# Substitutions in a minibinder against a Hymenobacter STAS/SEC14 domain-containing protein

Target, the STAS/SEC14 domain-containing protein: MPPITSPAYFAITYHARRRVLVGQWQRSIMPFELNQGYHRLLEVAEAYECRFWLVDTVRWQAPADAATVLWMIETFLPKLYPRLGDTVYLAFLMAPHQLAGVLTNHAIPPLAAINGTPYQLQRFTDEATALRWLRRCRTGR

Starting binder: DRIYRIMRDIYDRIKEEGVSNAKEVFRVAREVIREYGDLSDEEIEELFKDVLQMLEVLEVAIRRARQ

A model of the two together, with the target as the first chain:
Amino acid sequence: MPPITSPAYFAITYHARRRVLVGQWQRSIMPFELNQGYHRLLEVAEAYECRFWLVDTVRWQAPADAATVLWMIETFLPKLYPRLGDTVYLAFLMAPHQLAGVLTNHAIPPLAAINGTPYQLQRFTDEATALRWLRRCRTGR
Amino acid sequence: DRIYRIMRDIYDRIKEEGVSNAKEVFRVAREVIREYGDLSDEEIEELFKDVLQMLEVLEVAIRRARQ
């Protein structure tokens, strides 16, 4: 397989044994970088036919703001099902302060309002727990 | 990296001015690009591509916040 290329601010790796695509944000980013990085992640996911994603935001200085989440819901997430053909599972890995910030932000919809047949999102502060969740999703438990 | 710095300047100015539509985003981008003065055609093309991608994200947030 050719090497995965990605912007310096967003490391993308495919873990073949686990069948998990990992996108790791390397620093706080601007909106255009968010758009470019997620677009590249989807291209790689399509090339590997991978529907099980770990997205790591731990290195961001602040929690995802409402703008990020709303763009994901309205623009990015609707692209997943047509390109990958079945439910995509996204485990978001974040620091505890980021999770607290998301859960207390009234402009961010709850996961129950976001999740459905095209995609299932879940938030984690522990990588091992996130990877176990993705494995359960892949294997049907 | 020079593109990153210019985009940072554009984004910072958009936030500072409270710009909320595509026309104003492009006005700010043109003003900042002119301030650098020595950009190649290729750099300008890349910058405007990046501005379009920024606008896509900003417009969603602006639209939702006003509802």
């Amino acid at each position: 397989m050719p090497p995965i290329t990605s912007p310096a601010y967003f490391a993308i790796t495919y873990h073949a044994r686990r069948r998990v695509l990992v996108g790791q944000w390397q620093r706080s980013i601007m909106p255009f970088e968010l758009n470019q990085g997620y677009h590249r992640l989807l291209e790689v996911a399509e090339a590997y036919e991978c529907r099980f994603w770990l997205v790591d935001t731990v290195r961001w200085q602040a929690p995802a703001d409402a703008a990020t989440v709303l763009w994901m819901i309205e623009t990015f997430l609707p692209k997943l099902y047509p390109r990958l053909g079945d439910t995509v599972y996204l485990a978001f890995l974040m620091a505890p302060h980021q999770l607290a910030g998301v859960l207390t932000n009234h402009a961010i919809p709850p996961l129950a309002a976001i999740n459905g047949t095209p995609y299932q999102l879940q938030r984690f502060t522990d990588e091992a727990t996130a990877l176990r969740w993705l494995r359960r999703c892949r294997t049907g438990r | 990296d020079r593109i990153y710095r210019i985009m940072r300047d554009i984004y910072d100015r958009i936030k500072e001015e409270g710009v909320s539509n595509a026309k104003e985003v492009f006005r700010v981008a043109r003003e900042v690009i002119r301030e650098y003065g020595d950009l190649s055609d290729e750099e300008i093309e890349e910058l405007f591509k990046d501005v379009l991608q920024m606008l896509e994200v900003l417009e969603v947030a602006i639209r939702r916040a006003r509802q």

Every structure and binding outcome here comes from computation, not measurement.

## Round 1: tyrosine 4 to tryptophan, glutamate 56 to tyrosine

Problem: In the binder's first helix, Tyr4 rests on target Arg27 and Met30. In its third, Glu56 hydrogen-bonds to target Asn35 and Trp71 and contacts Thr75. What happens to binding with tryptophan at 4 and tyrosine at 56?

Solution: Predicted binding deteriorates sharply, so the starting design remains the baseline. Trp4 keeps Met30 and hydrogen-bonds to target Glu33, but Tyr56 only grazes Trp71. Binder Gln53 loses its backbone hydrogen bond to Asn35, and binder Val60 leaves Trp71. The lost polar contacts may explain the decline.

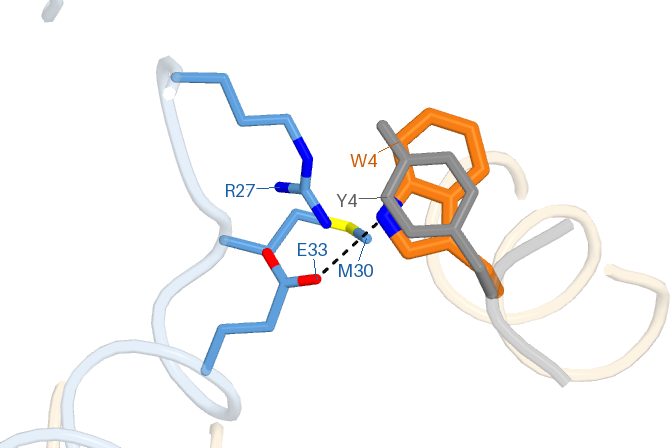
Tyrosine 4 to tryptophan, with the old side chain gray, the new one orange, and target Arg27, Met30 and Glu33 blue. Throughout, dashed lines are the polar contacts of just the one model drawn; some don't hold up in repeat predictions, and the text doesn't count them.

## Round 2: aspartate 50 to asparagine, valine 60 to proline

Problem: On the binder's third helix, Asp50 contacts target Phe32 and hydrogen-bonds to Gln36, while Val60 meets target Leu70, Trp71 and Glu74. Is the binder improved by asparagine at 50 and proline at 60?

Solution: It appears so in the prediction, and this pair enters the baseline. Both new residues keep the same partners, and binder Glu56 loses its hydrogen bond to Trp71. The contacts do not explain the gain.

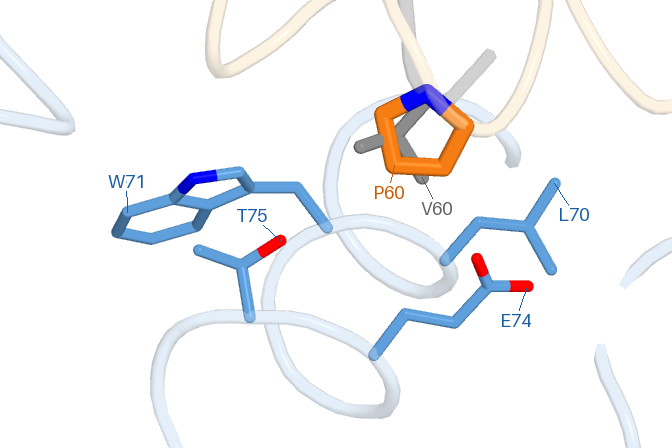
Valine 60 to proline, with target Leu70, Trp71, Glu74 and Thr75.

## Round 3: tyrosine 4 to arginine, isoleucine 14 to valine

Problem: Binder Tyr4 touches target Arg27 and Met30, while Ile14, in the same helix, has no lasting target contact. Do arginine at 4 and valine at 14 push affinity up or down?

Solution: Far down, by prediction, and the baseline stands. No reliable complex emerges. Trimming Ile14 might loosen the binder's own fold, but the two effects cannot be separated here.

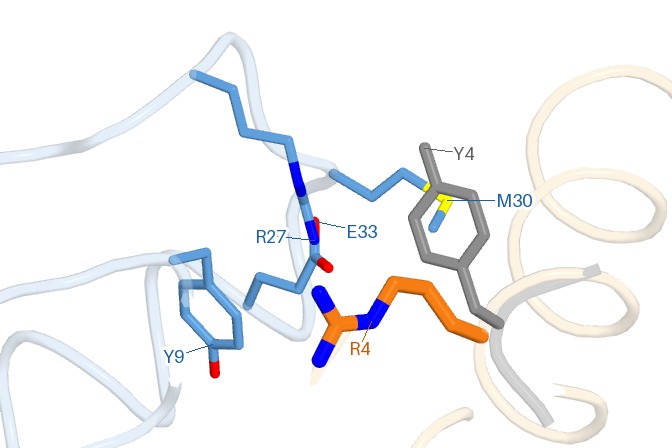
Tyrosine 4 to arginine, overlaid on the earlier pose, with target Tyr9, Arg27, Met30 and Glu33.

## Round 4: arginine 8 to valine, glutamine 53 to arginine

Problem: Binder Arg8 lies against target Met30. Binder Gln53 contacts target Phe32 and hydrogen-bonds to Asn35 and Gln36. Do valine at 8 and arginine at 53 sacrifice binding strength?

Solution: Yes, much predicted strength is sacrificed, and neither is kept. The binder's placement becomes uncertain. Arginine may be too long for the polar site at 53, and valine favors helices less than the arginine it replaces.

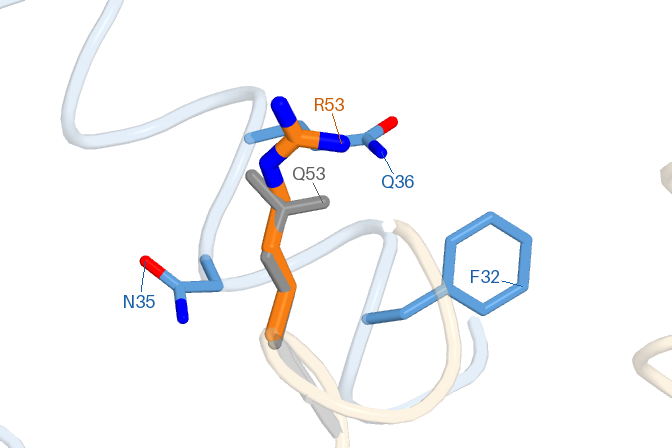
Glutamine 53 to arginine, overlaid on the earlier pose, with target Phe32, Asn35 and Gln36.

## Round 5: tyrosine 4 to glutamate, tyrosine 11 to tryptophan

Problem: Both binder tyrosines touch target Met30, with Tyr4 also reaching Arg27 and Tyr11 reaching Pro31. Assess whether glutamate at 4 and tryptophan at 11 damage binding.

Solution: They don't; predicted binding is about level, and the baseline is unchanged. Trp11 keeps both partners. Glu4 forms a salt bridge with Arg27 but sits near target Glu33, and binder Arg8 now approaches Arg27. Attraction and repulsion may roughly cancel.

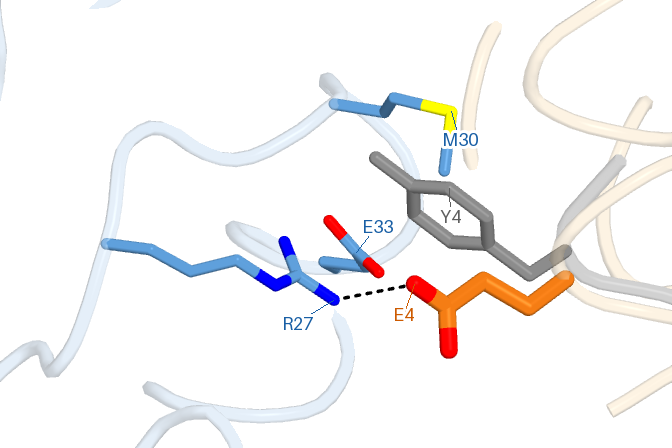
Tyrosine 4 to glutamate, with target Arg27, Met30 and Glu33.

## Round 6: methionine 54 to arginine, arginine 64 to tryptophan

Problem: Binder Met54 sits against target Pro31 and Phe32. Binder Arg64 touches target Leu70 and forms a salt bridge with Glu74. What happens with arginine at 54 and tryptophan at 64?

Solution: Predicted binding falls steeply, and both are dropped. No dependable pose is found. Putting a charge against the nonpolar Pro31 and Phe32 is a plausible cause, though the bulk of Trp64 could contribute.

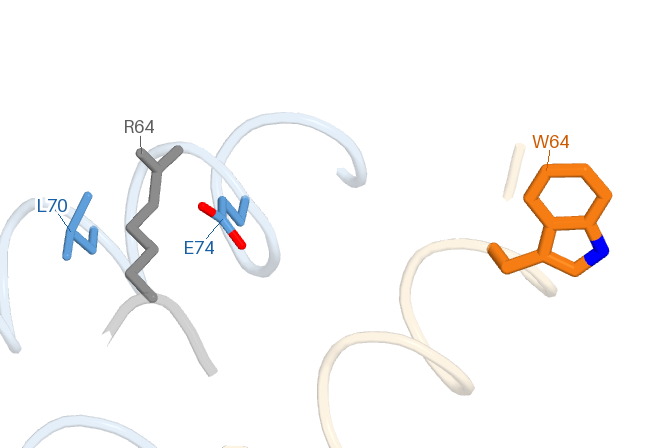
Arginine 64 to tryptophan, overlaid on the earlier pose, with target Leu70 and Glu74.

## Round 7: glutamine 53 to isoleucine, alanine 61 to tryptophan

Problem: Binder Gln53 hydrogen-bonds to target Asn35 and Gln36, and binder Ala61 meets target Ala67. Is the binder improved by isoleucine at 53 and tryptophan at 61?

Solution: It appears not; predicted binding is far weaker, so the baseline holds. The docking is uncertain. Isoleucine's side chain cannot hydrogen-bond, and tryptophan may not fit where two alanines met.

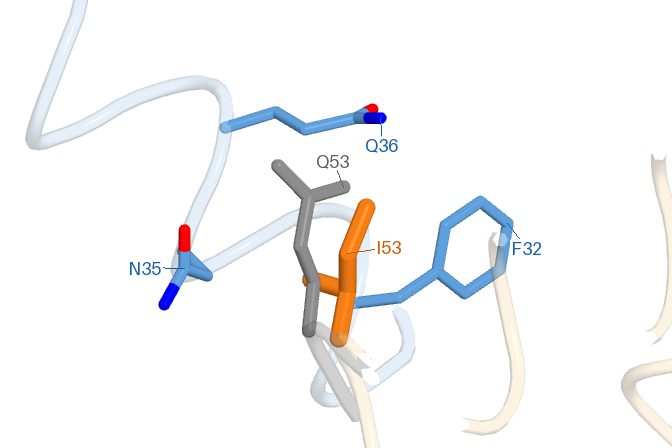
Glutamine 53 to isoleucine, with target Phe32, Asn35 and Gln36.

## Round 8: arginine 8 to valine, valine 57 to isoleucine

Problem: Binder Arg8 touches target Met30, and binder Val57 nestles among target Pro31, Asn35 and Trp71. Which way do valine at 8 and isoleucine at 57 push affinity?

Solution: Steeply down in the model, and neither is retained. Val8 still touches Met30 and Ile57 adds target Leu34, but binder Met7 loses Met30. Crowding at 57 or a disturbed first helix could outweigh the added contact.

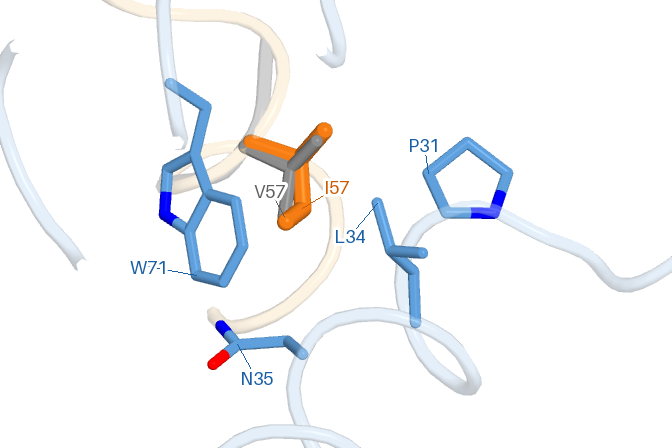
Valine 57 to isoleucine, with target Pro31, Leu34, Asn35 and Trp71.

## Round 9: methionine 7 to phenylalanine, tyrosine 11 to phenylalanine

Problem: Binder Met7 contacts target Met30 and Phe32, and binder Tyr11 covers Met30 and Pro31. Does phenylalanine at both positions sacrifice strength?

Solution: Yes, the predicted loss is large, and the baseline stays. The complex has no convincing arrangement. A rigid ring may fit poorly where flexible Met7 lies, although the missing hydroxyl at 11 could also matter.

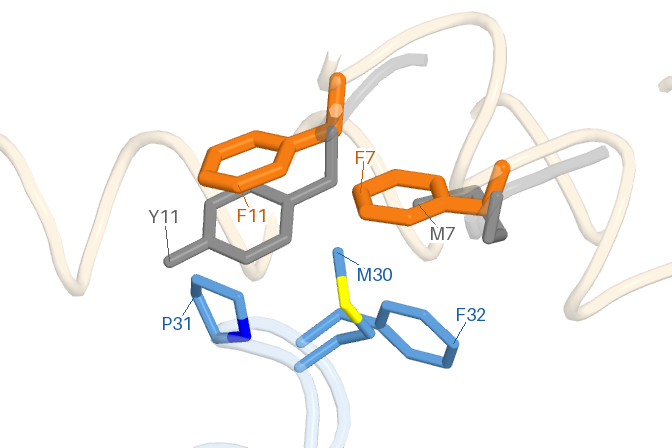
Methionine 7 and tyrosine 11 to phenylalanine, with target Met30, Pro31 and Phe32.

## Round 10: arginine 8 to lysine, asparagine 50 to glutamine

Problem: Binder Arg8 rests on target Met30, while binder Asn50 touches target Phe32 and hydrogen-bonds to Gln36. Assess whether lysine at 8 and glutamine at 50 damage binding.

Solution: They do; predicted binding suffers heavily, and the pair is discarded. Both substitutions are conservative and keep the same partners, so the contacts leave this loss unexplained.

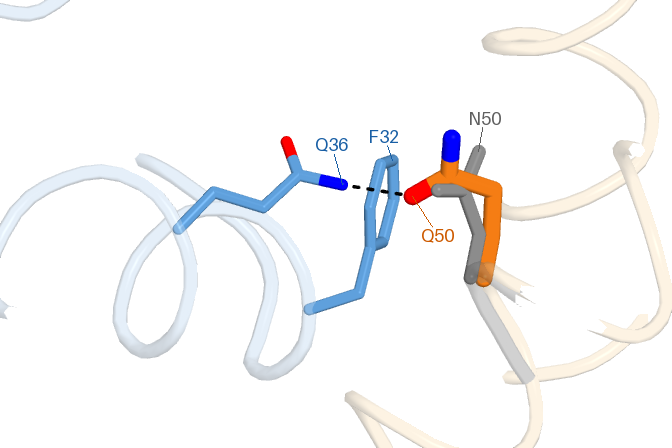
Asparagine 50 to glutamine, with target Phe32 and Gln36.

## Round 11: glutamine 53 to glutamate, glutamate 56 to glycine

Problem: Binder Gln53 and Glu56 both hydrogen-bond to target Asn35. Gln53 also engages target Phe32 and Gln36, and Glu56 touches Thr75. What happens with glutamate at 53 and glycine at 56?

Solution: Predicted binding deteriorates, leaving the baseline in place. Glu53 still hydrogen-bonds to Asn35 and Gln36, but Gly56 merely brushes target Trp71, and binder Met54 loses Phe32. Glycine removes a useful side chain and may also loosen the helix.

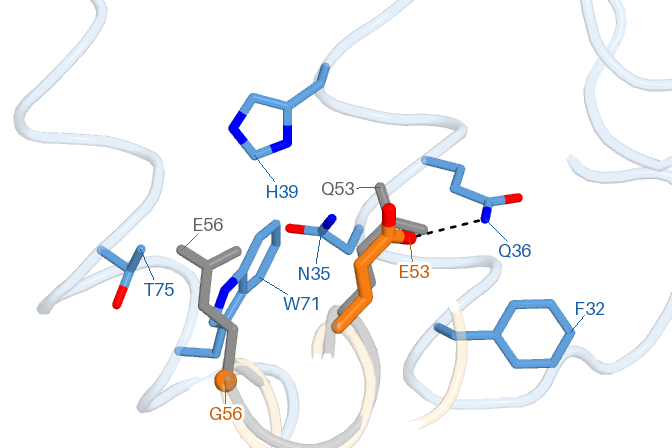
Glutamine 53 to glutamate and glutamate 56 to glycine, with target Phe32, Asn35, Gln36, His39, Trp71 and Thr75.

## Round 12: glutamate 56 to phenylalanine, alanine 61 to threonine

Problem: Binder Glu56 engages target Asn35 and Thr75, and binder Ala61 lies against target Ala67. Is the binder improved by phenylalanine at 56 and threonine at 61?

Solution: It appears not; predicted binding worsens greatly, and neither is adopted. Phe56 only skims Asn35 and Trp71, and Thr61 scarcely reaches Ala67 and Leu70. As in round 1, a ring at 56 accompanies loss of binder Gln53's backbone hydrogen bond to Asn35, suggesting that aromatics disrupt this polar cluster.

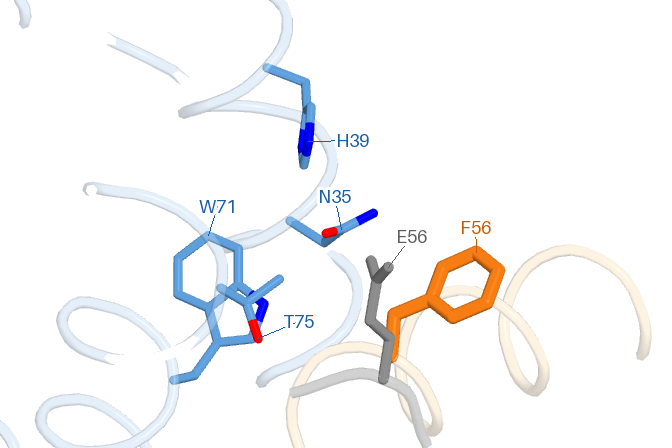
Glutamate 56 to phenylalanine, with target Asn35, His39, Trp71 and Thr75.

## Round 13: arginine 8 to valine, asparagine 50 to isoleucine

Problem: Binder Arg8 contacts target Met30, and binder Asn50 hydrogen-bonds to target Gln36 beside Phe32. Do valine at 8 and isoleucine at 50 raise or lower affinity?

Solution: They lower predicted affinity sharply, and the baseline persists. No trustworthy pose results. Isoleucine cannot replace the side-chain bond to Gln36, but Val8 is also suspect, having now appeared in three much weaker variants.

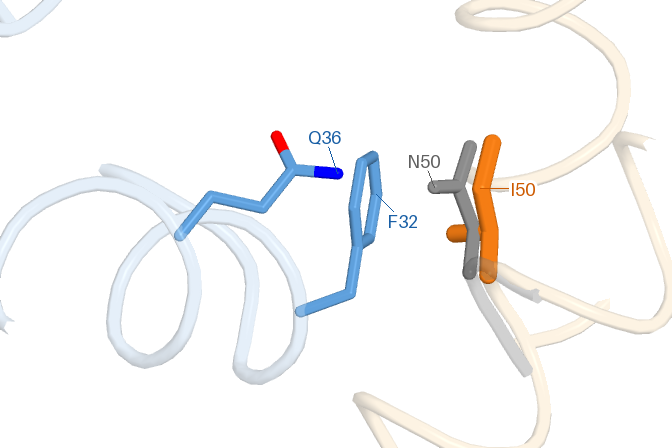
Asparagine 50 to isoleucine, with target Phe32 and Gln36.

## Round 14: glutamine 53 to aspartate, isoleucine 62 to methionine

Problem: Binder Gln53 engages target Phe32, Asn35 and Gln36, while binder Ile62 makes no consistent target contact. Do aspartate at 53 and methionine at 62 sacrifice strength?

Solution: No, predicted strength improves, and both join the baseline. Asp53 keeps Phe32, the backbone hydrogen bond to Asn35 and the hydrogen bond to Gln36. Binder Glu56 regains its bond to target Trp71. A shorter polar side chain may let the helix settle better, though Met62 could help indirectly despite having no steady target contact.

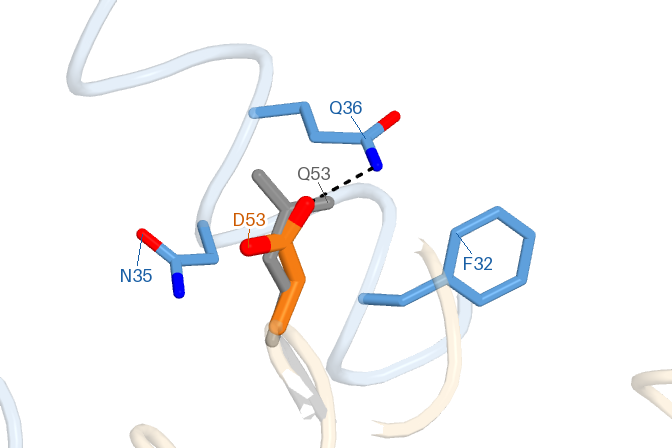
Glutamine 53 to aspartate, with target Phe32, Asn35 and Gln36.

## Round 15: arginine 8 to glutamine, arginine 64 to proline

Problem: Binder Arg8 touches target Met30, and binder Arg64 contacts target Leu70 and pairs with Glu74. Assess whether glutamine at 8 and proline at 64 damage binding.

Solution: They do; predicted binding suffers, and the round 14 baseline remains. Gln8 keeps Met30, but Pro64 disengages from the target. Binder Val57 gains target Leu34 and Pro60 gains Trp71, apparently without compensating. A proline here may distort the helix end, though Gln8 could share the cost.

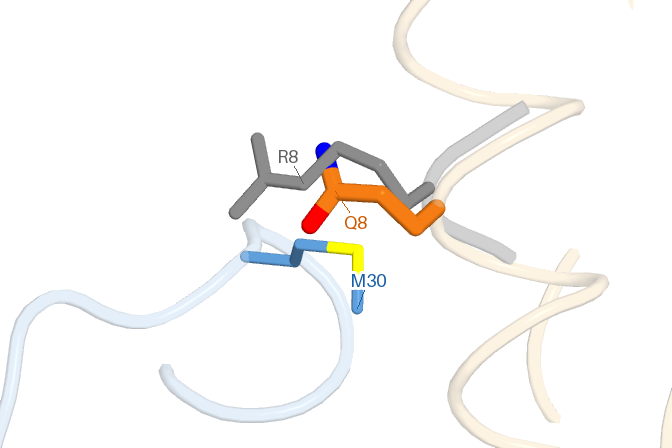
Arginine 8 to glutamine, with target Met30.

## Round 16: methionine 7 to tryptophan, aspartate 53 to tyrosine

Problem: Binder Met7 contacts target Met30 and Phe32, and binder Asp53 engages Phe32, Asn35 and Gln36. What happens with tryptophan at 7 and tyrosine at 53?

Solution: Predicted binding deteriorates severely, and both are rejected. The binder shifts: Trp7 trades Phe32 for Pro31, and Tyr53 loses Gln36 while hydrogen-bonding to Asn35 and Trp71. Binder Asp1 gains a salt bridge with target Arg27 and Ile3 reaches Met30, but Tyr4 and Arg8 leave Met30. The larger rings probably force a poorer fit.

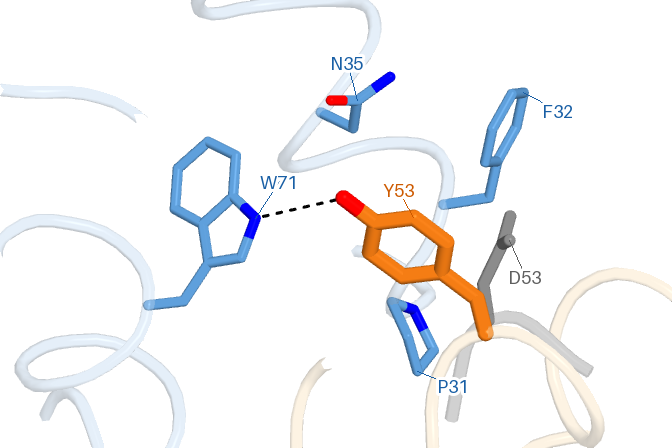
Aspartate 53 to tyrosine, with the old binder overlaid on the new pose and target Pro31, Phe32, Asn35 and Trp71.

## Round 17: tyrosine 4 to arginine, arginine 64 to leucine

Problem: Binder Tyr4 now lies against target Met30 and Glu33, and binder Arg64 engages target Leu70 and Glu74. Is the binder improved by arginine at 4 and leucine at 64?

Solution: It appears not; predicted binding hardly changes, so the baseline stays. Arg4 touches Met30 and forms a salt bridge with Glu33 but lies against positively charged Arg27. Leu64 gives up the Glu74 salt bridge and only grazes Leu70. Gains and losses may balance. Tolerance of Arg4 here casts suspicion on Val14 in round 3, although the baselines differ.

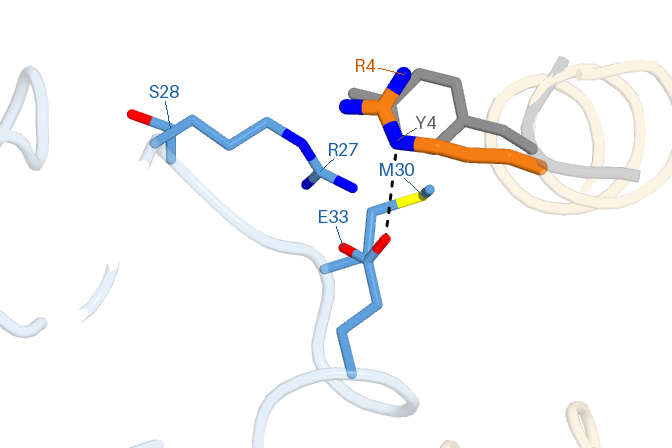
Tyrosine 4 to arginine, with target Arg27, Ser28, Met30 and Glu33.

## The resulting design

The best design comes from round 14 and carries aspartate 50 to asparagine, glutamine 53 to aspartate, valine 60 to proline and isoleucine 62 to methionine. Its modelled interface is confident, and it is predicted to bind far better than the starting binder.

Final binder: DRIYRIMRDIYDRIKEEGVSNAKEVFRVAREVIREYGDLSDEEIEELFKNVLDMLEVLEPAMRRARQ

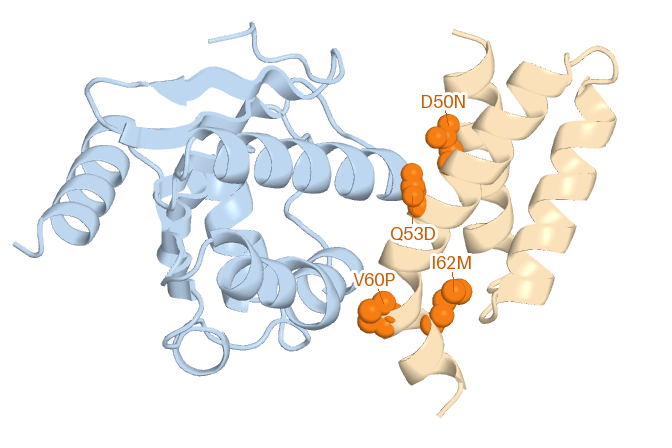
The final complex, with the target pale blue, the binder pale orange and side chains that differ from the start as orange spheres.

## What this target wants

Because substitutions come in pairs, preferences at single positions remain inferences.

Around target Met30, Pro31 and Phe32, the predictions favor nonpolar packing from binder Met7, Tyr11, Met54, Val57 and Leu58, with Arg8 alongside Met30. Tryptophan appears tolerated at 11. Position 4 accepts either charge in some pairings, perhaps because it lies between target Arg27 and Glu33.

At target Asn35, Gln36 and Trp71, they favor hydrogen-bonding side chains: short ones at binder 50 and 53, ideally Asn50 and Asp53, and glutamate at 56. Near target Ala67, Leu70 and Glu74, they favor compact binder Pro60 and Ala61. Binder Arg63 and Arg64 form salt bridges with Glu74, although the one from 64 may be dispensable.

The predictions argue against rings at binder 7 and 56, long or nonpolar residues at 53, charge at 54, added bulk at 50, 57 or 61, glycine at 56, and proline or tryptophan at 64. Every variant replacing Arg8 also fares worse, and neither a conservative substitution nor an extra contact guarantees that predicted binding holds up.